Client: The target is a phage replication initiation protein of the NGO0469 family, from Hyphomicrobiales, or possibly one domain of it.

Its sequence is: MAIIAKQSGNGDFQLAPEGQFAAICHKVIDCGTQTVDGQYGVQQKRQVIIGFELHGENQIGDGSGYMEDGRPHVVQQKFTLSLGEKSKLRPFLQSWRGRPFTDDELEGFDISKLIAAPCMVTIQHVTSVKGKTFANITGITPKLKSIETPRLANQATLFEIDPWDQVIFESLSKGLQDYISKSEEYQNRFGSSPSQPVDSFGDRNPPPVGDDDIPF

The starting minibinder is: QEEFEELVEDFQQYFEFVYFNNGGIESPEEMYELFEEFGGTKEEFVEMVEEYNMNQYHSREEFEEFIEELLQ

Predicted complex (target, then binder):
Amino acid sequence: MAIIAKQSGNGDFQLAPEGQFAAICHKVIDCGTQTVDGQYGVQQKRQVIIGFELHGENQIGDGSGYMEDGRPHVVQQKFTLSLGEKSKLRPFLQSWRGRPFTDDELEGFDISKLIAAPCMVTIQHVTSVKGKTFANITGITPKLKSIETPRLANQATLFEIDPWDQVIFESLSKGLQDYISKSEEYQNRFGSSPSQPVDSFGDRNPPPVGDDDIPF
Amino acid sequence: QEEFEELVEDFQQYFEFVYFNNGGIESPEEMYELFEEFGGTKEEFVEMVEEYNMNQYHSREEFEEFIEELLQ
Repeated sequence: MAIIAKQSGNGDFQLAPEGQFAAICHKVIDCGTQTVDGQYGVQQKRQVIIGFELHGENQIGDGSGYMEDGRPHVVQQKFTLSLGEKSKLRPFLQSWRGRPFTDDELEGFDISKLIAAPCMVTIQHVTSVKGKTFANITGITPKLKSIETPRLANQATLFEIDPWDQVIFESLSKGLQDYISKSEEYQNRFGSSPSQPVDSFGDRNPPPVGDDDIPF
Repeated sequence: QEEFEELVEDFQQYFEFVYFNNGGIESPEEMYELFEEFGGTKEEFVEMVEEYNMNQYHSREEFEEFIEELLQ
């Protein structure tokens, strides 16, 4: 659901419509290294949130990328920050750019470059077994050439854990601030005693190759 | 069985939307309240916490403490 039962301090979100829309990335949040329960048990993995504004008209049906008040609908997705072969992020980004990453790019891709990058996104609704409906990004491609490139309506948000920007951190929602505060990087920077990750410090999990549950 | 796995996946997606877009979820009690609003039952919540590792949101100790109170 794009509309949440409880309001945040940023006003109401509305459920984004199903369809295909021109979109533009307005949000990239480095959530730091978090505890994740994957198929290999509890692990420490870097998490990132990528958010989009929807613009224009639905390309495959009725509906608008804009809410009733004229602001764009927003949608977002959280990923493990990994370009390994089994990662969800790698195929998402490759589909967005319209070509595979080169070997050099796979050694390090700067996700901050995603801010203001246009695309086409496909939105589908999921109705839970309990009847709640929310909007998912189920596809992403390069923006169609025939469609005008959208301009950001919201102020872009880029949060990086390093370098640390306290003003940007404080501008994030309380939920994001709380989530980021649990990260290994936050604890090392502000905590009195760093916690050990499950896989220990100096011997991080194998390099992020062939498994999206492993950081870089 | 199959519907339970779908319930858990759907709720996790819903929870992450609320958690990251709103004022935070401080406790397993708040997570349970959200789960009830989502349409889940007490029994489904306990099974979800026991069968799925939810400690990426709250500690195992916090969940166990709340579940003991919930089931009294």

Consultant: Every structure and every effect on binding discussed here is computed rather than measured.

Client: The first design carries Tyr19→Met/Gly39→Glu, in the binder's first helix and a loop. What happens?

Consultant: The pair is predicted to weaken binding. Neither the starting binder nor this variant can be placed on the target with confidence, so there are no contacts to explain the loss. The starting sequence remains the reference, meaning the best design so far, on which the next is built.

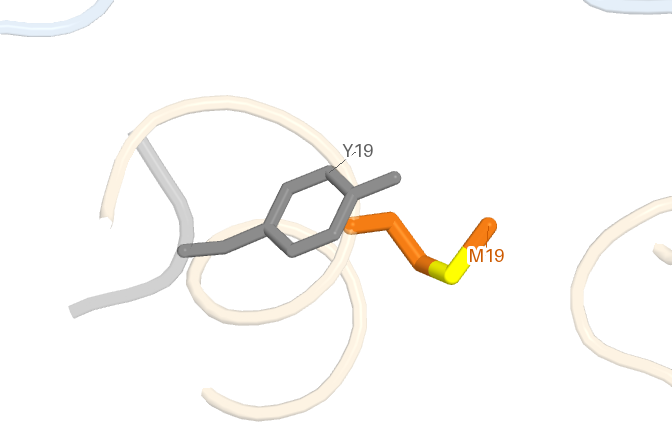
Binder Tyr19→Met, with the old binder laid onto the new pose, the old side chain gray and the new one orange; target residues, blue in close-ups, are too distant to appear here. Dashes in these pictures mark polar contacts in a single prediction; a bond that most other predictions lack is treated as absent in the text.

Client: What about Phe17→Trp/Gln56→Met, in the first helix and the loop before the fourth?

Consultant: Predicted binding is about the same, so the reference stays. The old residues have no dependable placement, whereas binder Trp17 rests against target Phe13 and binder Met56 against target Tyr179. Both are reasonable pairings of a hydrophobic side chain with an aromatic ring, but plausible contacts need not add up to a gain.

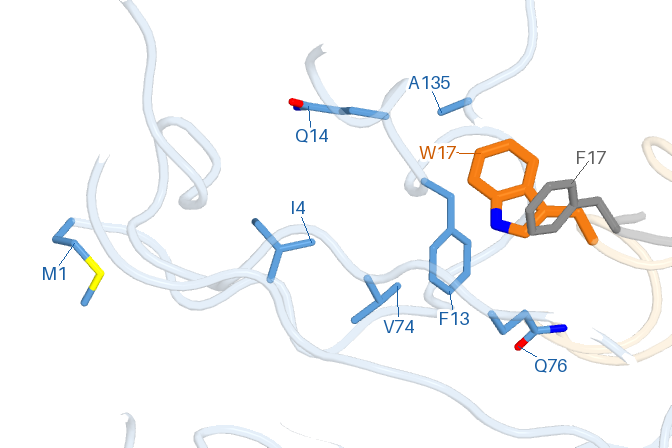
Binder Phe17→Trp, with target residues including Phe13, Val74, Gln76 and Ala135.

Client: How does Gln13→Tyr/Phe38→Lys fare, in the first and second helices?

Consultant: It is predicted to weaken binding and is dropped. One substitution trades an amide for a bulky ring, and the other trades a hydrophobic ring for a positive charge. With no trustworthy pose before or after, I cannot say which matters.

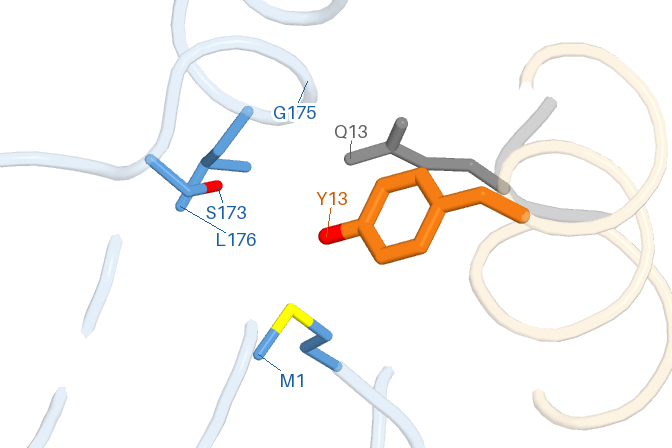
Binder Gln13→Tyr, with the old binder laid onto the new pose, near target Met1, Ser173, Gly175 and Leu176.

Client: And Phe17→Tyr alone?

Consultant: That leaves predicted binding essentially unchanged. Tyrosine keeps the ring at binder position 17 and adds a hydroxyl, but the binder's placement stays uncertain, so no partner for that group can be named. The reference keeps phenylalanine.

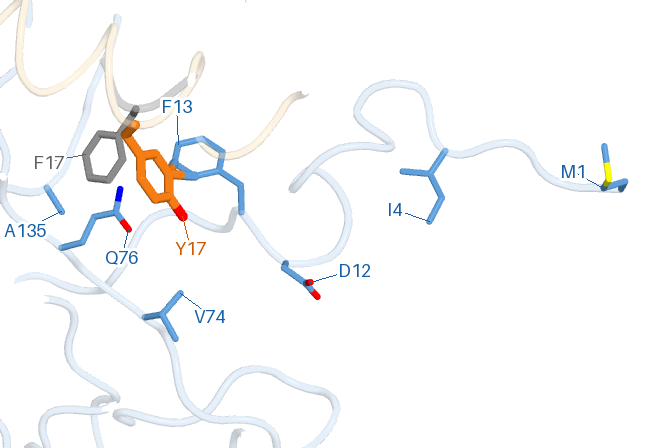
Binder Phe17→Tyr, with target residues including Asp12, Phe13, Val74 and Gln76.

Client: Next is Asp10→Trp/Gly23→Asp, in the first helix and the loop after it.

Consultant: Together they are predicted to weaken binding, and neither is kept. A small acid becomes a large aromatic residue, while the loop exchanges a flexible glycine for a charge. Either could be costly, but the poses are too uncertain to supply a reason.

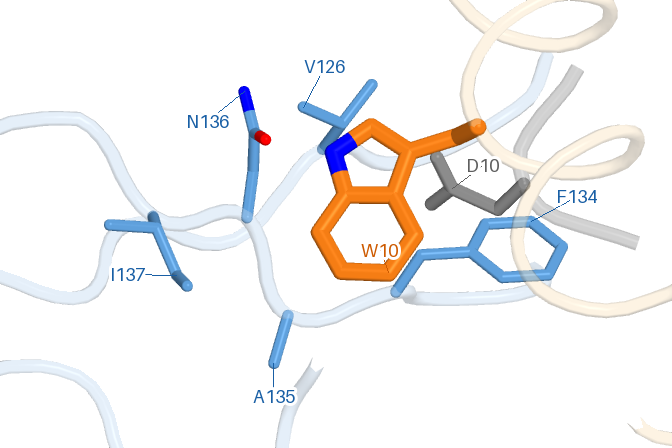
Binder Asp10→Trp, with the old binder laid onto the new pose, near target Val126, Phe134, Ala135, Asn136 and Ile137.

Client: What comes of Glu51→Asp/Arg60→Lys, in the third and fourth helices?

Consultant: This design is predicted to strengthen binding, and it becomes the reference. The binder now has a credible pose, in which its Lys60 lies against target Asp37 and forms a salt bridge, a pairing of opposite charges. Binder Asp51 has no consistent partner on the target.

The salt bridge is a tempting explanation, but arginine is positive too, and the substitutions arrive together. Both preserve charge while changing reach or shape, so the benefit may lie in geometry.

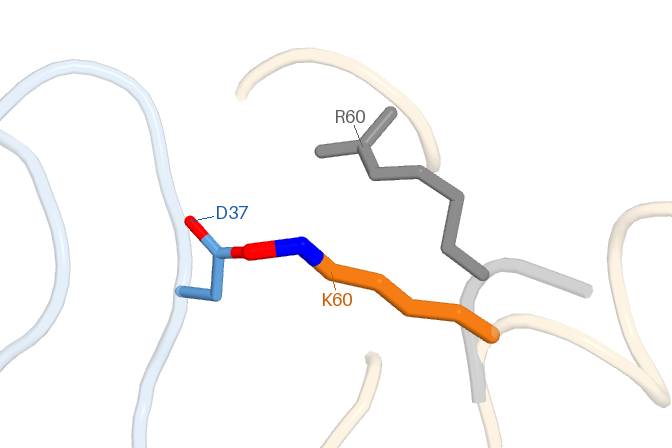
Binder Arg60→Lys beside target Asp37.

Client: With those carried forward, what does Tyr14→His/Asn21→Gln do in the first helix?

Consultant: It is predicted to weaken binding sharply. In the reference, binder Tyr14 lies against target Lys132, and binder Asn21 only grazes target Lys27, Gln76 and Ser173. The variant loses its well-defined pose. Histidine offers less ring surface to the lysine's hydrocarbon chain, and the longer glutamine may fit poorly where asparagine sits, but the two effects cannot be separated. Both old residues stay.

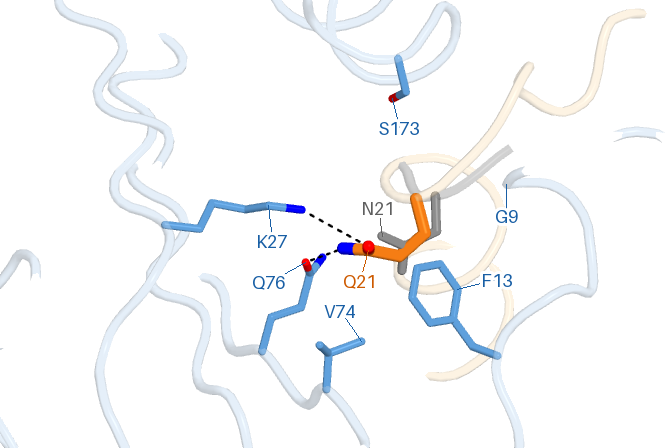
Binder Asn21→Gln, with target residues including Phe13, Lys27, Gln76 and Ser173.

Client: What about Phe17→Thr, in the same helix?

Consultant: Threonine is predicted to weaken binding, so the reference stands. Binder Phe17 nestles against target Phe13 and Gln76, and after the substitution the binder can no longer be placed reliably. A short, branched side chain probably gives up that packing without reaching any replacement partner. Threonine also tends to suit helices poorly.

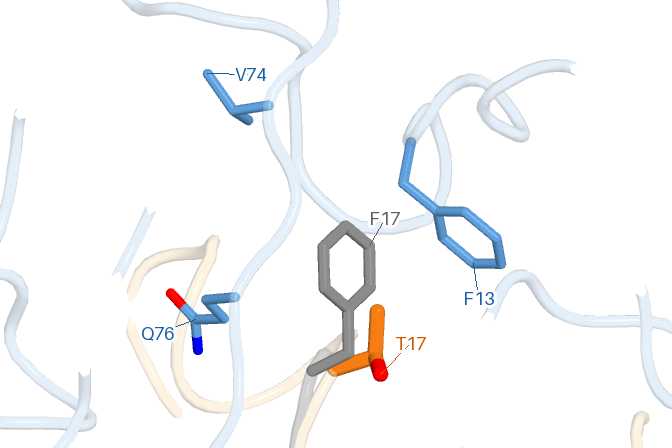
Binder Phe17→Thr near target Phe13, Val74 and Gln76.

Client: And Gln13→Met/Asp51→Gly, in the first and third helices?

Consultant: These substitutions are predicted to weaken binding and are set aside. Binder Gln13 hydrogen-bonds to target Asn136, whereas methionine lacks the amide and leans on target Phe134 instead. Elsewhere, binder Glu16 loses its packing against target Lys78. Binder position 51 makes no lasting contact in either form, though glycine could loosen its helix. The missing hydrogen bond is therefore only one possible cause.

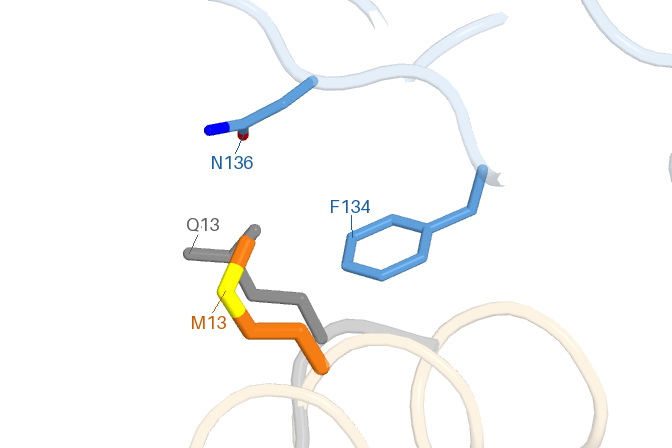
Binder Gln13→Met near target Phe134 and Asn136.

Client: How about Asp10→Ala/Gln56→Met, in the first helix and the loop before the fourth?

Consultant: Binding is predicted to weaken, and the reference is unchanged. There, binder Asp10 sits against target Val126 and Phe134, and binder Gln56 hydrogen-bonds to target Tyr179. The variant has no settled pose. Alanine has less reach, and methionine cannot reproduce the amide's hydrogen bonding. Met56 also appears in the earlier neutral pair, but that comparison has no well-defined interface to lose, and neither design isolates it.

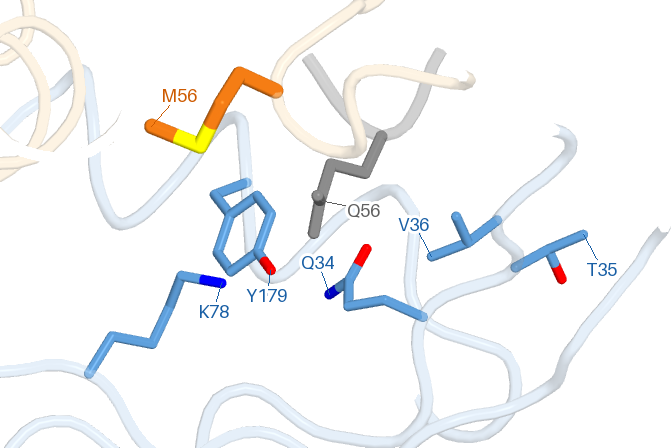
Binder Gln56→Met, with the variant laid onto the earlier design's pose, near target Gln34, Thr35, Val36, Lys78 and Tyr179.

Client: What does Gln13→Val do by itself?

Consultant: It is predicted to weaken binding, so glutamine stays. Valine cannot supply the side-chain hydrogen bond to target Asn136, and the binder's position becomes uncertain. Here the loss belongs to binder position 13 alone. The tyrosine and methionine designs are consistent with the same inference, that this site prefers glutamine's reach and polar tip.

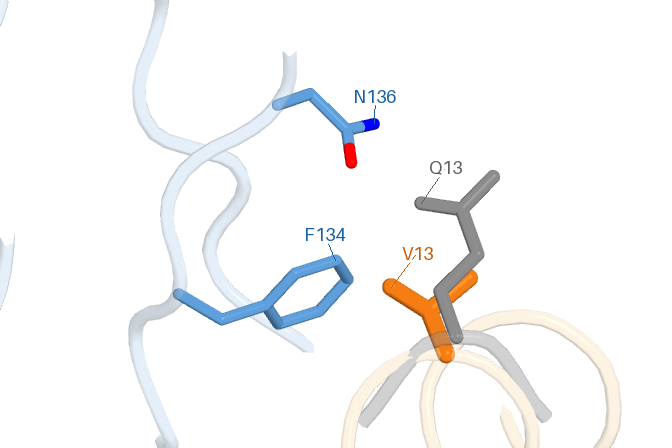
Binder Gln13→Val near target Phe134 and Asn136.

Client: Next is Asn53→Gly, in the loop after the third helix.

Consultant: This substitution is predicted to strengthen binding greatly, giving a new reference. Binder Asn53 presses against target Val36, while glycine only brushes target Val36, Asp37 and Gly38. The gains appear elsewhere. Binder Glu36 makes a backbone hydrogen bond to target Lys130, binder Glu37 forms a salt bridge with target Lys132, and binder Asp51 settles against target Gln39. Binder Phe17 gives up its contact with target Gln76.

Glycine has no side chain and allows backbone angles that other residues resist. It may let the binder's loop fit the target's loop more comfortably, so that distant parts of the interface can also engage.

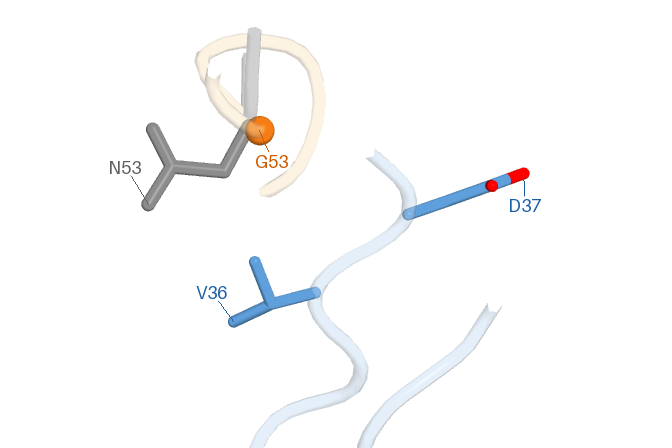
Binder Asn53→Gly beside target Val36 and Asp37.

Client: On that background, what about Glu26→Asp/Glu50→Arg, in the first loop and third helix?

Consultant: The combination is predicted to weaken binding and is not kept. Binder position 26 has no regular target partner either way, and position 50 merely skims target Asp37, Gly38 and Gln39 as either glutamate or arginine. No salt bridge to that aspartate appears despite the new positive charge. The contacts do not explain the loss.

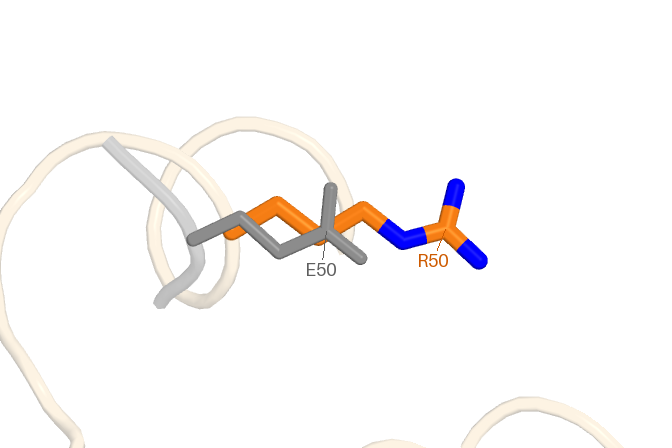
Binder Glu50→Arg, with no target residue close enough to be drawn.

Client: What happens with Phe17→Gln/His58→Phe, in the first helix and the loop before the fourth?

Consultant: They are predicted to strengthen binding, and both enter the reference. Binder Phe17 rests on target Phe13, whereas Gln17 hydrogen-bonds to target Asn136 and the backbone of target Ala135. Binder position 58 makes only glancing contact with target Lys182, before and after.

Binder Tyr52 also gains packing and a hydrogen bond with target Gln39, and binder Gly53 bonds backbone to backbone with target Asp37. Some packing is lost: binder Asp10 with target Phe134, binder Asp51 with target Gln39, and binder Gln56 with target Tyr179.

Glutamine may reach polar groups on the target's strand that threonine is too short for and the aromatic residues are poorly shaped for. That makes it the likelier contributor, though no design separates it from binder Phe58.

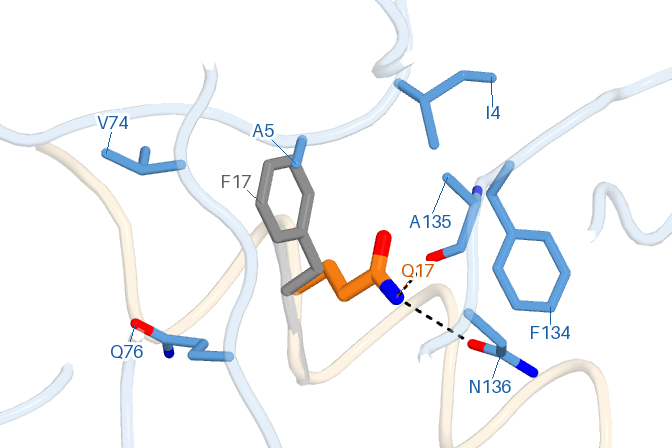
Binder Phe17→Gln, with target residues including Gln76, Phe134, Ala135 and Asn136.

Client: And Asn22→Gln/Gly23→Gln, both in the first loop?

Consultant: Predicted binding hardly moves, so the reference holds. Binder Asn22 lies against target Phe13, while Gln22 just grazes target Gly175. Binder Gly23 lightly touches target Lys174 and Gly175, while Gln23 finds no steady partner. Binder Glu37 also loses its packing and salt bridge with target Lys132, which suggests that these contacts are dispensable or that something offsets their loss.

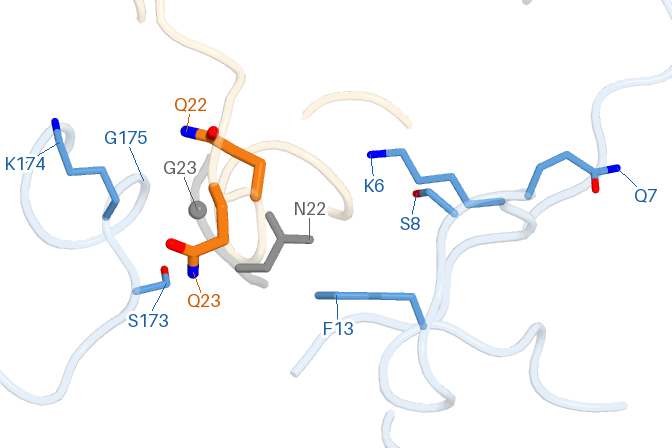
Binder Asn22→Gln/Gly23→Gln, with target residues including Phe13, Ser173, Lys174 and Gly175.

Client: Which design is best overall?

Consultant: The one carrying Phe17→Gln/Glu51→Asp/Asn53→Gly/His58→Phe/Arg60→Lys. Together these are predicted to strengthen binding greatly over the start, and the modelled interface is confident.

Its sequence is: QEEFEELVEDFQQYFEQVYFNNGGIESPEEMYELFEEFGGTKEEFVEMVEDYGMNQYFSKEEFEEFIEELLQ

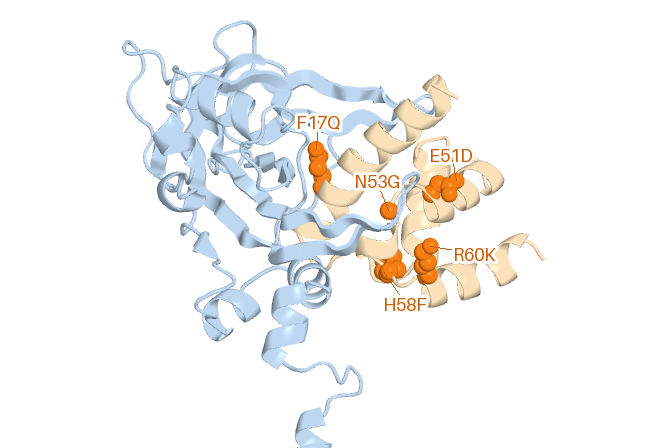
The whole final complex, with the target pale blue, the binder pale orange and the side chains that differ from the start as orange spheres.

Client: So what does this target want from a binder?

Consultant: The predictions favor glutamines at binder positions 13 and 17, hydrogen-bonding to the target strand around Asn136. Aromatic packing surrounds them. Binder Tyr14 and Phe38 meet target Phe134, binder Tyr19 and Tyr57 meet target Tyr179, and binder Phe20 lies among target Ile49, Lys78, Leu176 and Tyr179. None of those rings is varied alone, so their value is inferred mainly from the model.

Along target residues 35 to 39, the predictions favor glycine at binder position 53, the clearest single gain. Around it, binder Asp51, Tyr52 and Asn55 supply hydrogen bonds, and the amide of binder Gln56 reaches target Tyr179. Complementary charges complete the interface: binder Lys60 with target Asp37, binder Glu16 with target Lys78, and the apparently less essential binder Glu37 with target Lys132.

The predictions disfavor hydrophobic replacements at binder position 13, threonine at 17 and a return to asparagine at 53. They also argue strongly against Tyr14→His/Asn21→Gln as a pair, which favors keeping both of those binder residues as they are.